The target is the bacterial large ribosomal subunit protein bL21.

Target sequence: MYAIIETGGKQYKVEEGAVIRVEKLDVAPGEEVTFDKVLAVSKDDKLTCGTPLVSGTTVKAEVLEQGKGQKIIVFKYKPKKSYKKKQGHRQLYTKVKITNIG

Starting minibinder sequence: GKFRQLPKEVQREIRQNFRKVKKRPGKMIKMLIEIILEFMAEKMEKYLEDESAEEAANNAAAELDDNVTVDEGTEIAAKAFGGEDIDFAADDDQ

Predicted complex (target, then binder):
Amino acid sequence: MYAIIETGGKQYKVEEGAVIRVEKLDVAPGEEVTFDKVLAVSKDDKLTCGTPLVSGTTVKAEVLEQGKGQKIIVFKYKPKKSYKKKQGHRQLYTKVKITNIG
Amino acid sequence: GKFRQLPKEVQREIRQNFRKVKKRPGKMIKMLIEIILEFMAEKMEKYLEDESAEEAANNAAAELDDNVTVDEGTEIAAKAFGGEDIDFAADDDQ
């Protein structure tokens, strides 16, 4: 059983019990978040694709932590300037555990 | 092909999901076709014991781009799973 959810402009394939990192949500660790943008769900051996969303289905998750992702080194390379700018960029994320696909 | 070896109800369900994707406004056609390909692979592993179905679905998904149409996605799925048409417009009331 799995679902495709959309949050923060990104899509995630999730299963109950999965731990994922999503775009930052303003929800405290230990609290529940509900994802109501469900694009598809595979449940009870049936696939339901939304048009555009699957109605009557939500995905619930518990927030595990708020964090900063892996440091991403961004090179803005311009050959005629030998431009090697080492720019540390950390994307904010919310780590959640999927508790229910409902 | 392998698609036609699936139970008729499963064939109907796959066709219905392609039709639903065709009705969607927006730019999520590629991702939704990828999900249908994965569903097809799961059914082929379950009903046909086809251990290569996941690889076939992954190869088919690699042919999709961000601008794929549902008709193109249907053709790619048909090529991956047996060469018979998975006709998006076909009804399963024959």
């Amino acid at each position: 059983m799995y679902a495709i959810i959309e949050t923060g402009g990104k899509q995630y394939k999730v299963e109950e019990g999965a731990v994922i990192r999503v775009e930052k949500l303003d929800v405290a660790p230990g609290e529940e978040v509900t994802f109501d943008k469900v694009l598809a769900v595979s449940k009870d051996d049936k696939l339901t694709c939304g048009t555009p969303l699957v109605s009557g289905t939500t995905v619930k998750a518990e927030v595990l932590e708020q964090g900063k992702g892996q440091k991403i080194i961004v090179f803005k390379y311009k050959p005629k300037k030998s431009y090697k700018k080492k720019q540390g960029h950390r994307q904010l994320y919310t780590k959640v555990k999927i508790t229910n696909i409902g | 092909g392998k698609f036609r070896q699936l139970p008729k109800e499963v064939q109907r369900e796959i066709r219905q999901n392609f039709r639903k994707v065709k009705k969607r406004p927006g730019k999520m056609i590629k991702m939704l076709i990828e999900i249908i390909l994965e569903f097809m692979a799961e059914k082929m592993e379950k009903y046909l014991e086809d251990e290569s179905a996941e690889e076939a679905a992954n190869n088919a998904a690699a042919e999709l781009d961000d601008n794929v149409t549902v008709d193109e996605g249907t053709e790619i799925a048909a090529k991956a799973f047996g060469g018979e048409d998975i006709d998006f417009a076909a009804d399963d009331d024959q």

Every structure and outcome described here is a computed prediction, and none has been measured.

The first step changes binder lysine 20 to glycine. Here the swap lowers predicted binding. In the starting design, which serves as the parent, Lys20 extends from helix 1 to rest against target Thr51. With glycine, the binder cannot be placed reliably on the target. Removing the side chain may cost both that contact and some helix stability, so the parent is kept.

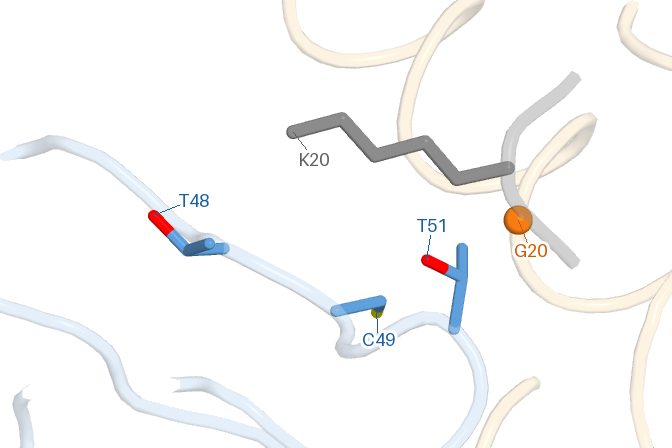
Lysine 20 to glycine beside target Thr48, Cys49 and Thr51, with the old residue in gray, the new one in orange and the target in blue. Each close-up shows one of several predicted models, with close polar atoms joined by dashes; only those that persist from model to model count as bonds in the text.

Should the binder carry a swap of isoleucine 35 to methionine, its predicted affinity for the target will hold about steady. Ile35, in helix 2, meets a hydrophobic patch formed by target Ile4, Ala40 and Leu47. The longer methionine keeps these partners and also reaches target Tyr2, Val41 and Ser42. Touching more of the target brings no clear advantage, and the parent stays.

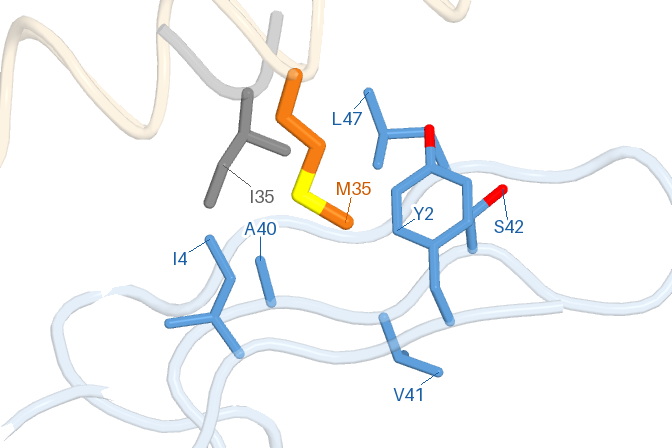
Isoleucine 35 to methionine, with target Tyr2, Ile4, Ala40, Val41, Ser42 and Leu47.

When isoleucine 35 to alanine is introduced into the parent, modelled binding improves greatly. Alanine gives up target Ile4 and Ala40 and touches only Leu47, but contacts shift elsewhere. Binder Arg24 gains a salt bridge to target Glu6, binder Met28 a backbone hydrogen bond to target Gln11, and binder Met31 a contact with target Tyr12. In exchange, binder Glu13 loses its packing with target Lys46 and its hydrogen bond to Leu47, and Arg24 its bond to target Gly50. A smaller side chain plausibly lets the binder settle into a better overall fit. This variant becomes the parent.

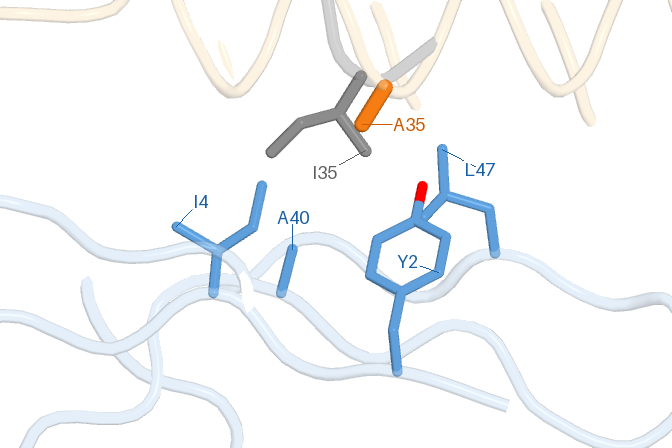
Isoleucine 35 to alanine, with target Tyr2, Ile4, Ala40 and Leu47.

Provided the swap of glutamate 38 to valine is present, the binder's hold on the target is expected to loosen sharply. Glu38, on helix 2, forms a salt bridge with target Lys13. Valine is short and uncharged and finds no lasting partner, and the backbone bond from binder Met28 to target Gln11 also disappears. The charge pair appears to be an important anchor, and Glu38 is retained.

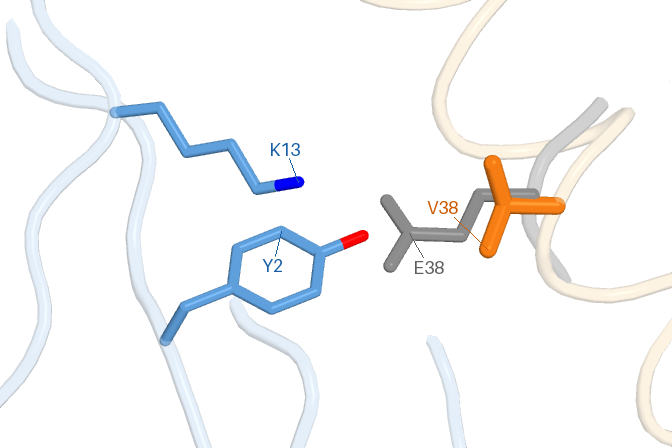
Glutamate 38 to valine, with target Tyr2 and Lys13.

Here glutamate 38 to isoleucine lowers computed binding by a wide margin. Isoleucine only grazes target Tyr2 and Lys13, and both the salt bridge and the backbone bond to target Gln11 are again missing. Extra hydrocarbon seems a poor substitute for a negative charge facing a lysine. Both isoleucine and valine also branch close to the backbone, which may suit the helix less well. The parent is unchanged.

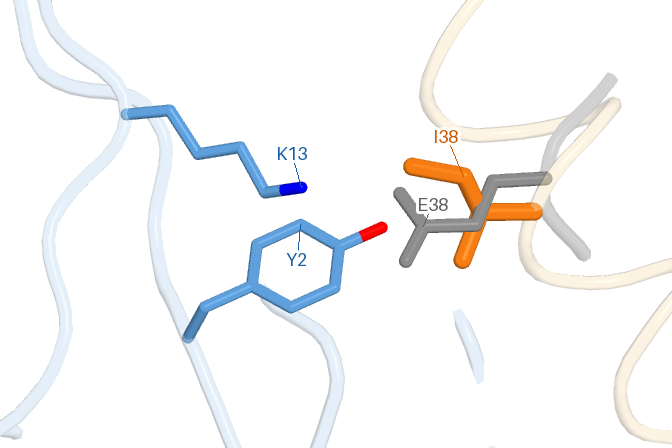
Glutamate 38 to isoleucine, with target Tyr2 and Lys13.

Should the binder carry arginine 24 to leucine, its affinity is predicted to fall. Arg24 lies in the loop between the helices, where it pairs with target Glu6 and lies against Leu39 and Pro52. Leucine keeps only Pro52. Binder Lys20 gains a hydrogen bond to the backbone of target Cys49, but the bond from binder Met28 to target Gln11 is lost. Arginine's reach and polar tip probably both help here, and it stays.

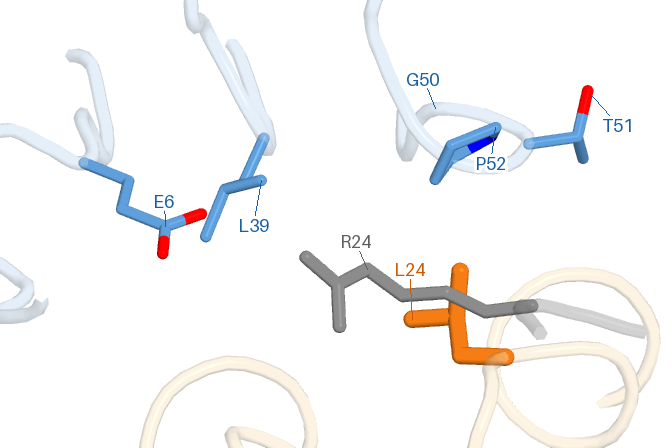
Arginine 24 to leucine, with target Glu6, Leu39, Gly50, Thr51 and Pro52.

When lysine 27 to aspartate is introduced into the parent, predicted binding declines. Neither residue at this loop position makes steady contact with the target. Its neighbors nevertheless suffer: binder Arg24, Met28 and Met31 lose their respective salt bridge, backbone bond and packing with target Glu6, Gln11 and Tyr12. The charge reversal may act indirectly, by altering how the loop sits. The swap is set aside.

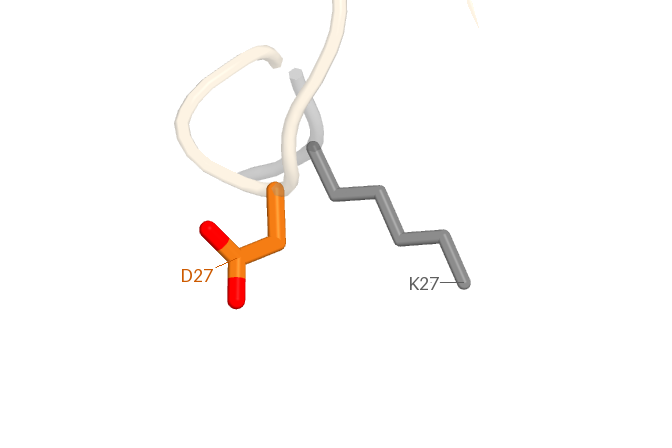
Lysine 27 to aspartate, with the old binder laid onto the new pose and no target residue near enough to draw.

Provided proline 25 is changed to methionine, the binder's modelled hold will loosen considerably. Pro25, also in the loop, rests against target Pro52, whereas methionine has no stable contact. Binder Arg24 trades its salt bridge with target Glu6 for a bond to the Gly50 backbone, and binder Met28 trades its bond to target Gln11 for contact with Leu39. Proline restricts the backbone, so it may hold the loop in a useful shape. The parent keeps it.

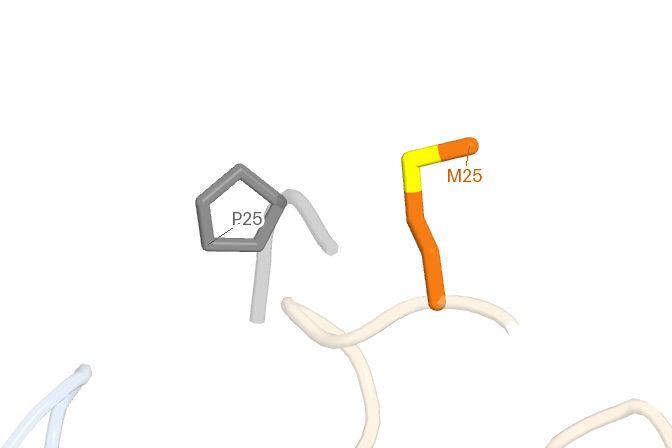
Proline 25 to methionine, with the old binder laid onto the new pose and no target residue close enough to show.

Here lysine 20 to arginine keeps predicted binding roughly steady. In the current parent, Lys20 lies along target Cys49 and Thr51, and arginine does the same. Taken with the glycine result, this suggests that a long side chain is useful at this point on helix 1, while the exact form of its positive tip matters little. Lysine remains.

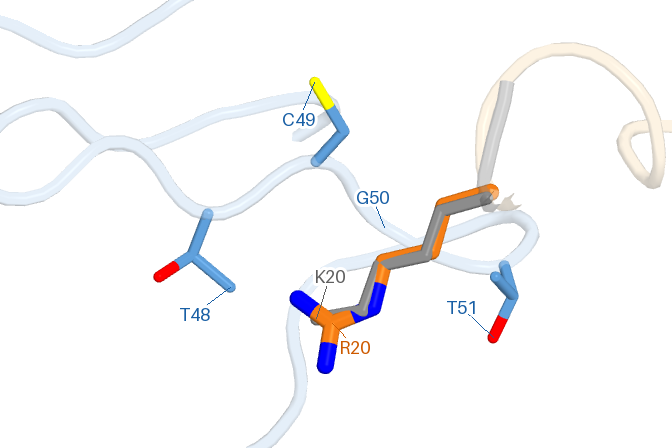
Lysine 20 to arginine, with target Thr48, Cys49, Gly50 and Thr51.

Should the binder carry glutamate 9 to tyrosine, its computed affinity will stay about the same. Neither side chain at this helix 1 position engages the target consistently. That probably explains why replacing a charge with an aromatic ring has so little effect. The swap is not carried forward.

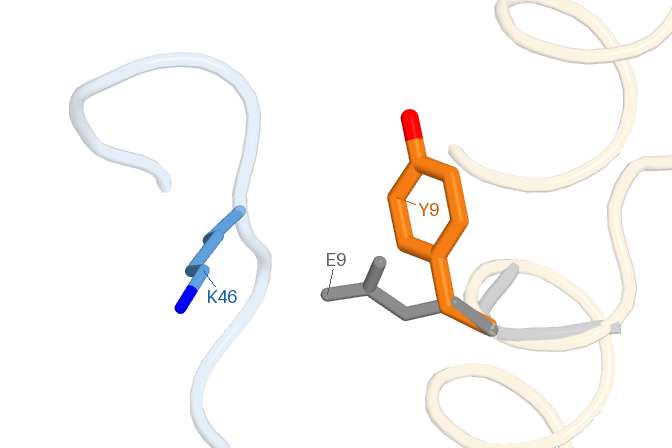
Glutamate 9 to tyrosine, with target Lys46.

When methionine 28 to asparagine is introduced into the parent, modelled binding improves. Met28, in the loop, both leans on target Gln11 and makes a backbone hydrogen bond to it. Asparagine keeps the bond and drops the packing, so the contacts alone do not explain the gain. One possibility is that asparagine, which is common in turns, suits the shape of this loop. The variant, with Ala35 and Asn28, becomes the parent.

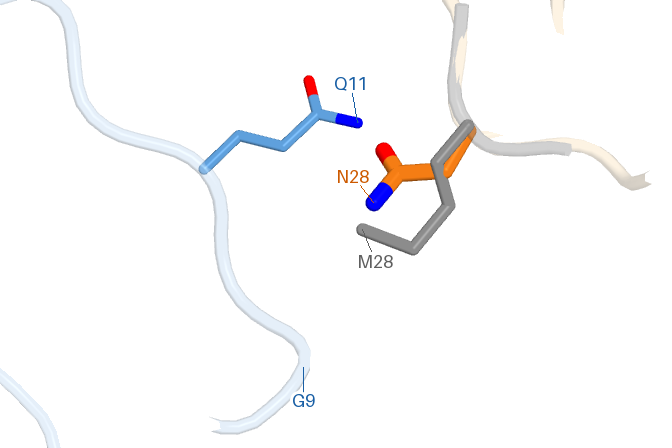
Methionine 28 to asparagine, with target Gly9 and Gln11.

Provided the swap of phenylalanine 39 to glutamate is present, the binder's hold is predicted to loosen. The ring of Phe39, on helix 2, lies against target Lys46 and Leu47. Glutamate still touches Leu47 and bonds to its backbone, but leaves Lys46. Binder Lys20 gains a bond to the backbone of target Cys49, while binder Asn17 stops packing against target Leu47 and binder Arg24 releases target Pro52. The new hydrogen bonds apparently cannot make up for a broad nonpolar surface, and Phe39 is kept.

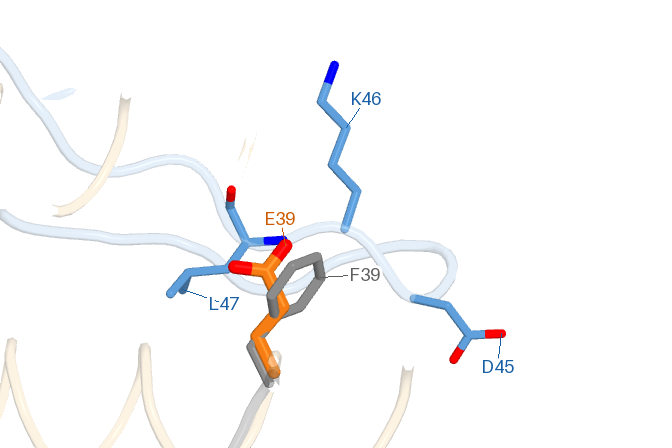
Phenylalanine 39 to glutamate, with target Asp45, Lys46 and Leu47.

Here glutamate 13 to tryptophan lowers predicted binding severely. In this parent, Glu13 on helix 1 forms a salt bridge with target Lys46. The variant yields no trustworthy arrangement of the complex, so its contacts cannot be read. Loss of the charge pair, the bulk of the indole ring, or both could be responsible. The parent stands.

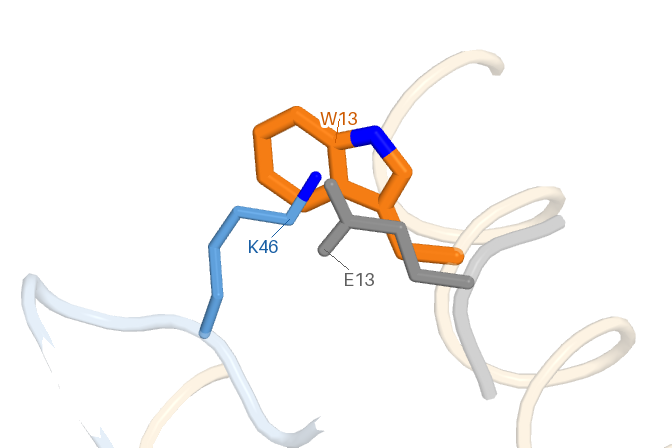
Glutamate 13 to tryptophan near target Lys46, with the variant laid onto the parent's pose.

Should the binder carry methionine 31 to serine, its modelled affinity will fall. Met31, near the start of helix 2, stretches across target Gln11, Tyr12 and Lys13 on a strand. Serine instead touches target Ile4 and forms a hydrogen bond with Gln11, and the salt bridge from binder Glu13 to target Lys46 is lost. A small polar residue seems unable to match methionine's coverage of the strand, so Met31 stays.

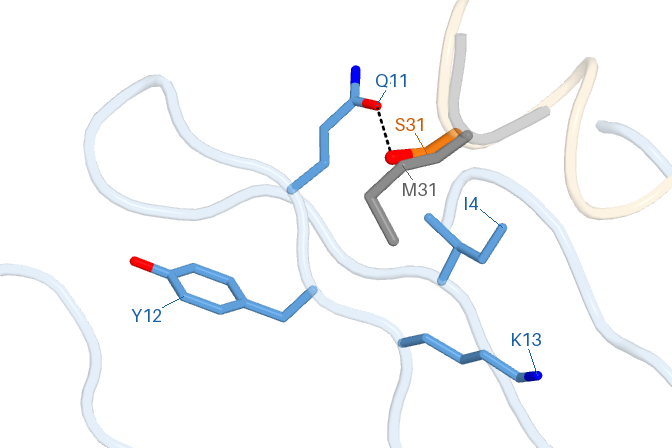
Methionine 31 to serine, with target Ile4, Gln11, Tyr12 and Lys13.

When arginine 24 to tyrosine is introduced into the parent, computed binding declines. Arg24 now lies against target Leu39 and Pro52 and bonds to the Pro52 backbone. Tyrosine preserves the packing but bonds to target Glu6 instead, and binder Ile36 loses contact with target Cys49. Since leucine also falls short, this loop position may prefer a flexible, positively charged side chain to bulk alone. Arginine is retained.

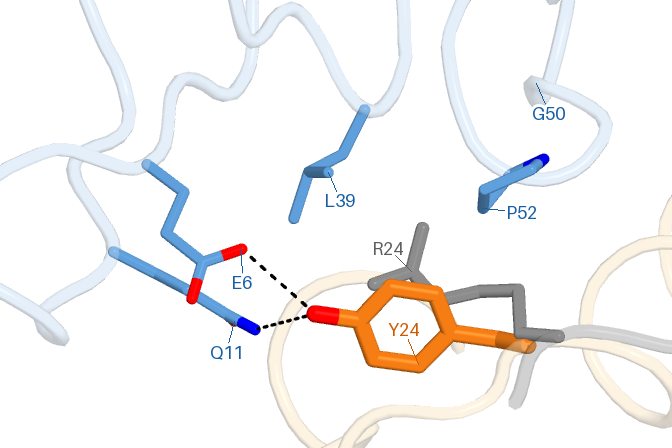
Arginine 24 to tyrosine, with target Glu6, Gln11, Leu39, Gly50 and Pro52.

Provided alanine 35 is changed to aspartate, the binder's hold is expected to loosen drastically. Ala35 sits against target Leu47, and with aspartate no dependable bound structure emerges. The likely cause is the cost of stripping water from a carboxylate and burying it against a hydrophobic patch. Together with isoleucine and methionine, this suggests that the position is best filled by a residue both small and nonpolar. Alanine remains.

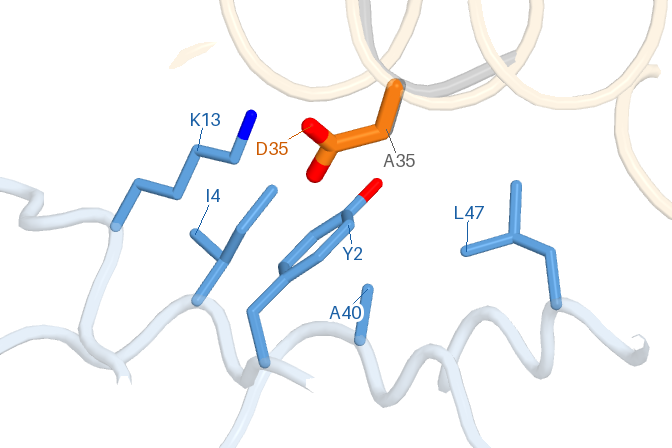
Alanine 35 to aspartate near target Tyr2, Ile4, Lys13, Ala40 and Leu47, with the variant laid onto the parent's pose.

Here asparagine 28 to glutamate lowers modelled binding. Both residues make the same backbone hydrogen bond to target Gln11, so the contacts offer no explanation. Glutamate, like methionine, is longer than asparagine and may be less suited to the loop's conformation. The parent keeps Asn28.

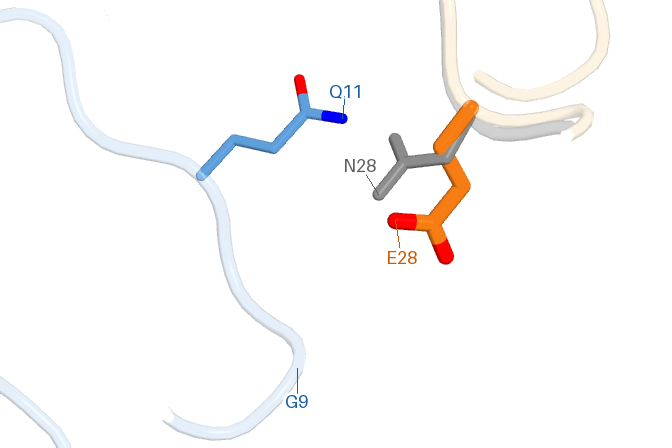
Asparagine 28 to glutamate, with target Gly9 and Gln11.

Should the binder carry methionine 31 to alanine, its predicted affinity will fall steeply. Where methionine covers target Gln11, Tyr12 and Lys13, alanine merely brushes Ile4 and Gln11. Binder Glu13 loses its salt bridge to target Lys46, and binder Asn28 its backbone bond to target Gln11. Serine's milder loss may reflect the hydrogen bonding to Gln11 that survives in that variant. The swap is dropped.

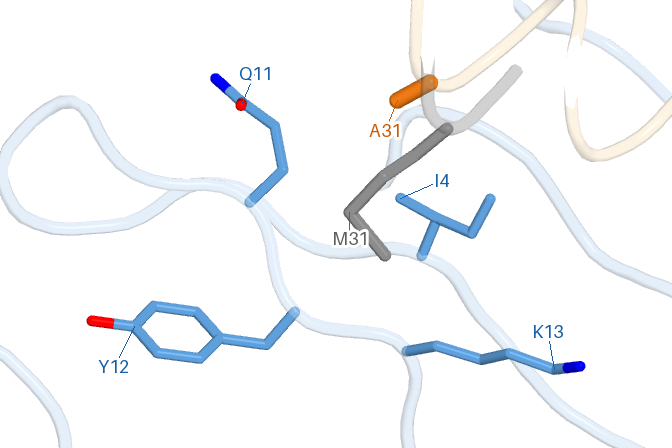
Methionine 31 to alanine, with target Ile4, Gln11, Tyr12 and Lys13.

The best design overall carries isoleucine 35 to alanine and methionine 28 to asparagine. It is predicted to bind far better than the starting design, and its interface is modelled with confidence.

Final sequence: GKFRQLPKEVQREIRQNFRKVKKRPGKNIKMLIEAILEFMAEKMEKYLEDESAEEAANNAAAELDDNVTVDEGTEIAAKAFGGEDIDFAADDDQ

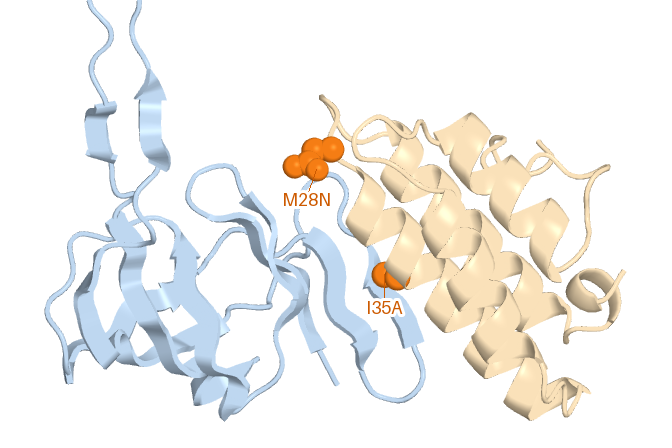
The final complex, with the target in pale blue, the binder in pale orange and the changed side chains, Asn28 and Ala35, as orange spheres.

For this target, the predictions favor a binder with a closely fitted nonpolar center. On helix 2, that means a small alanine at position 35 facing target Leu47, a long methionine at 31 across target Gln11 to Lys13, and an aromatic ring at 39 against target Lys46 and Leu47. Around this center they favor complementary charges, with binder Glu38 meeting target Lys13 and binder Glu13 meeting target Lys46. Binder Lys43 and Lys46 also pair with target Asp45, and binder Asn17 bonds to the backbone of target Leu47 and Cys49, although no swap tests these positions.

The predictions also favor lysine or arginine at binder position 20, along target Cys49 and Thr51, and a connecting loop with Arg24, Pro25, Lys27 and Asn28. They disfavor bulk or negative charge at 35, short side chains at 20 and 31, hydrophobic replacements for the paired glutamates, acidic residues at 27, 28 and 39, and loss of the loop's arginine or proline. Throughout, how a residue lets the whole binder sit appears to matter more than how much of the target it touches.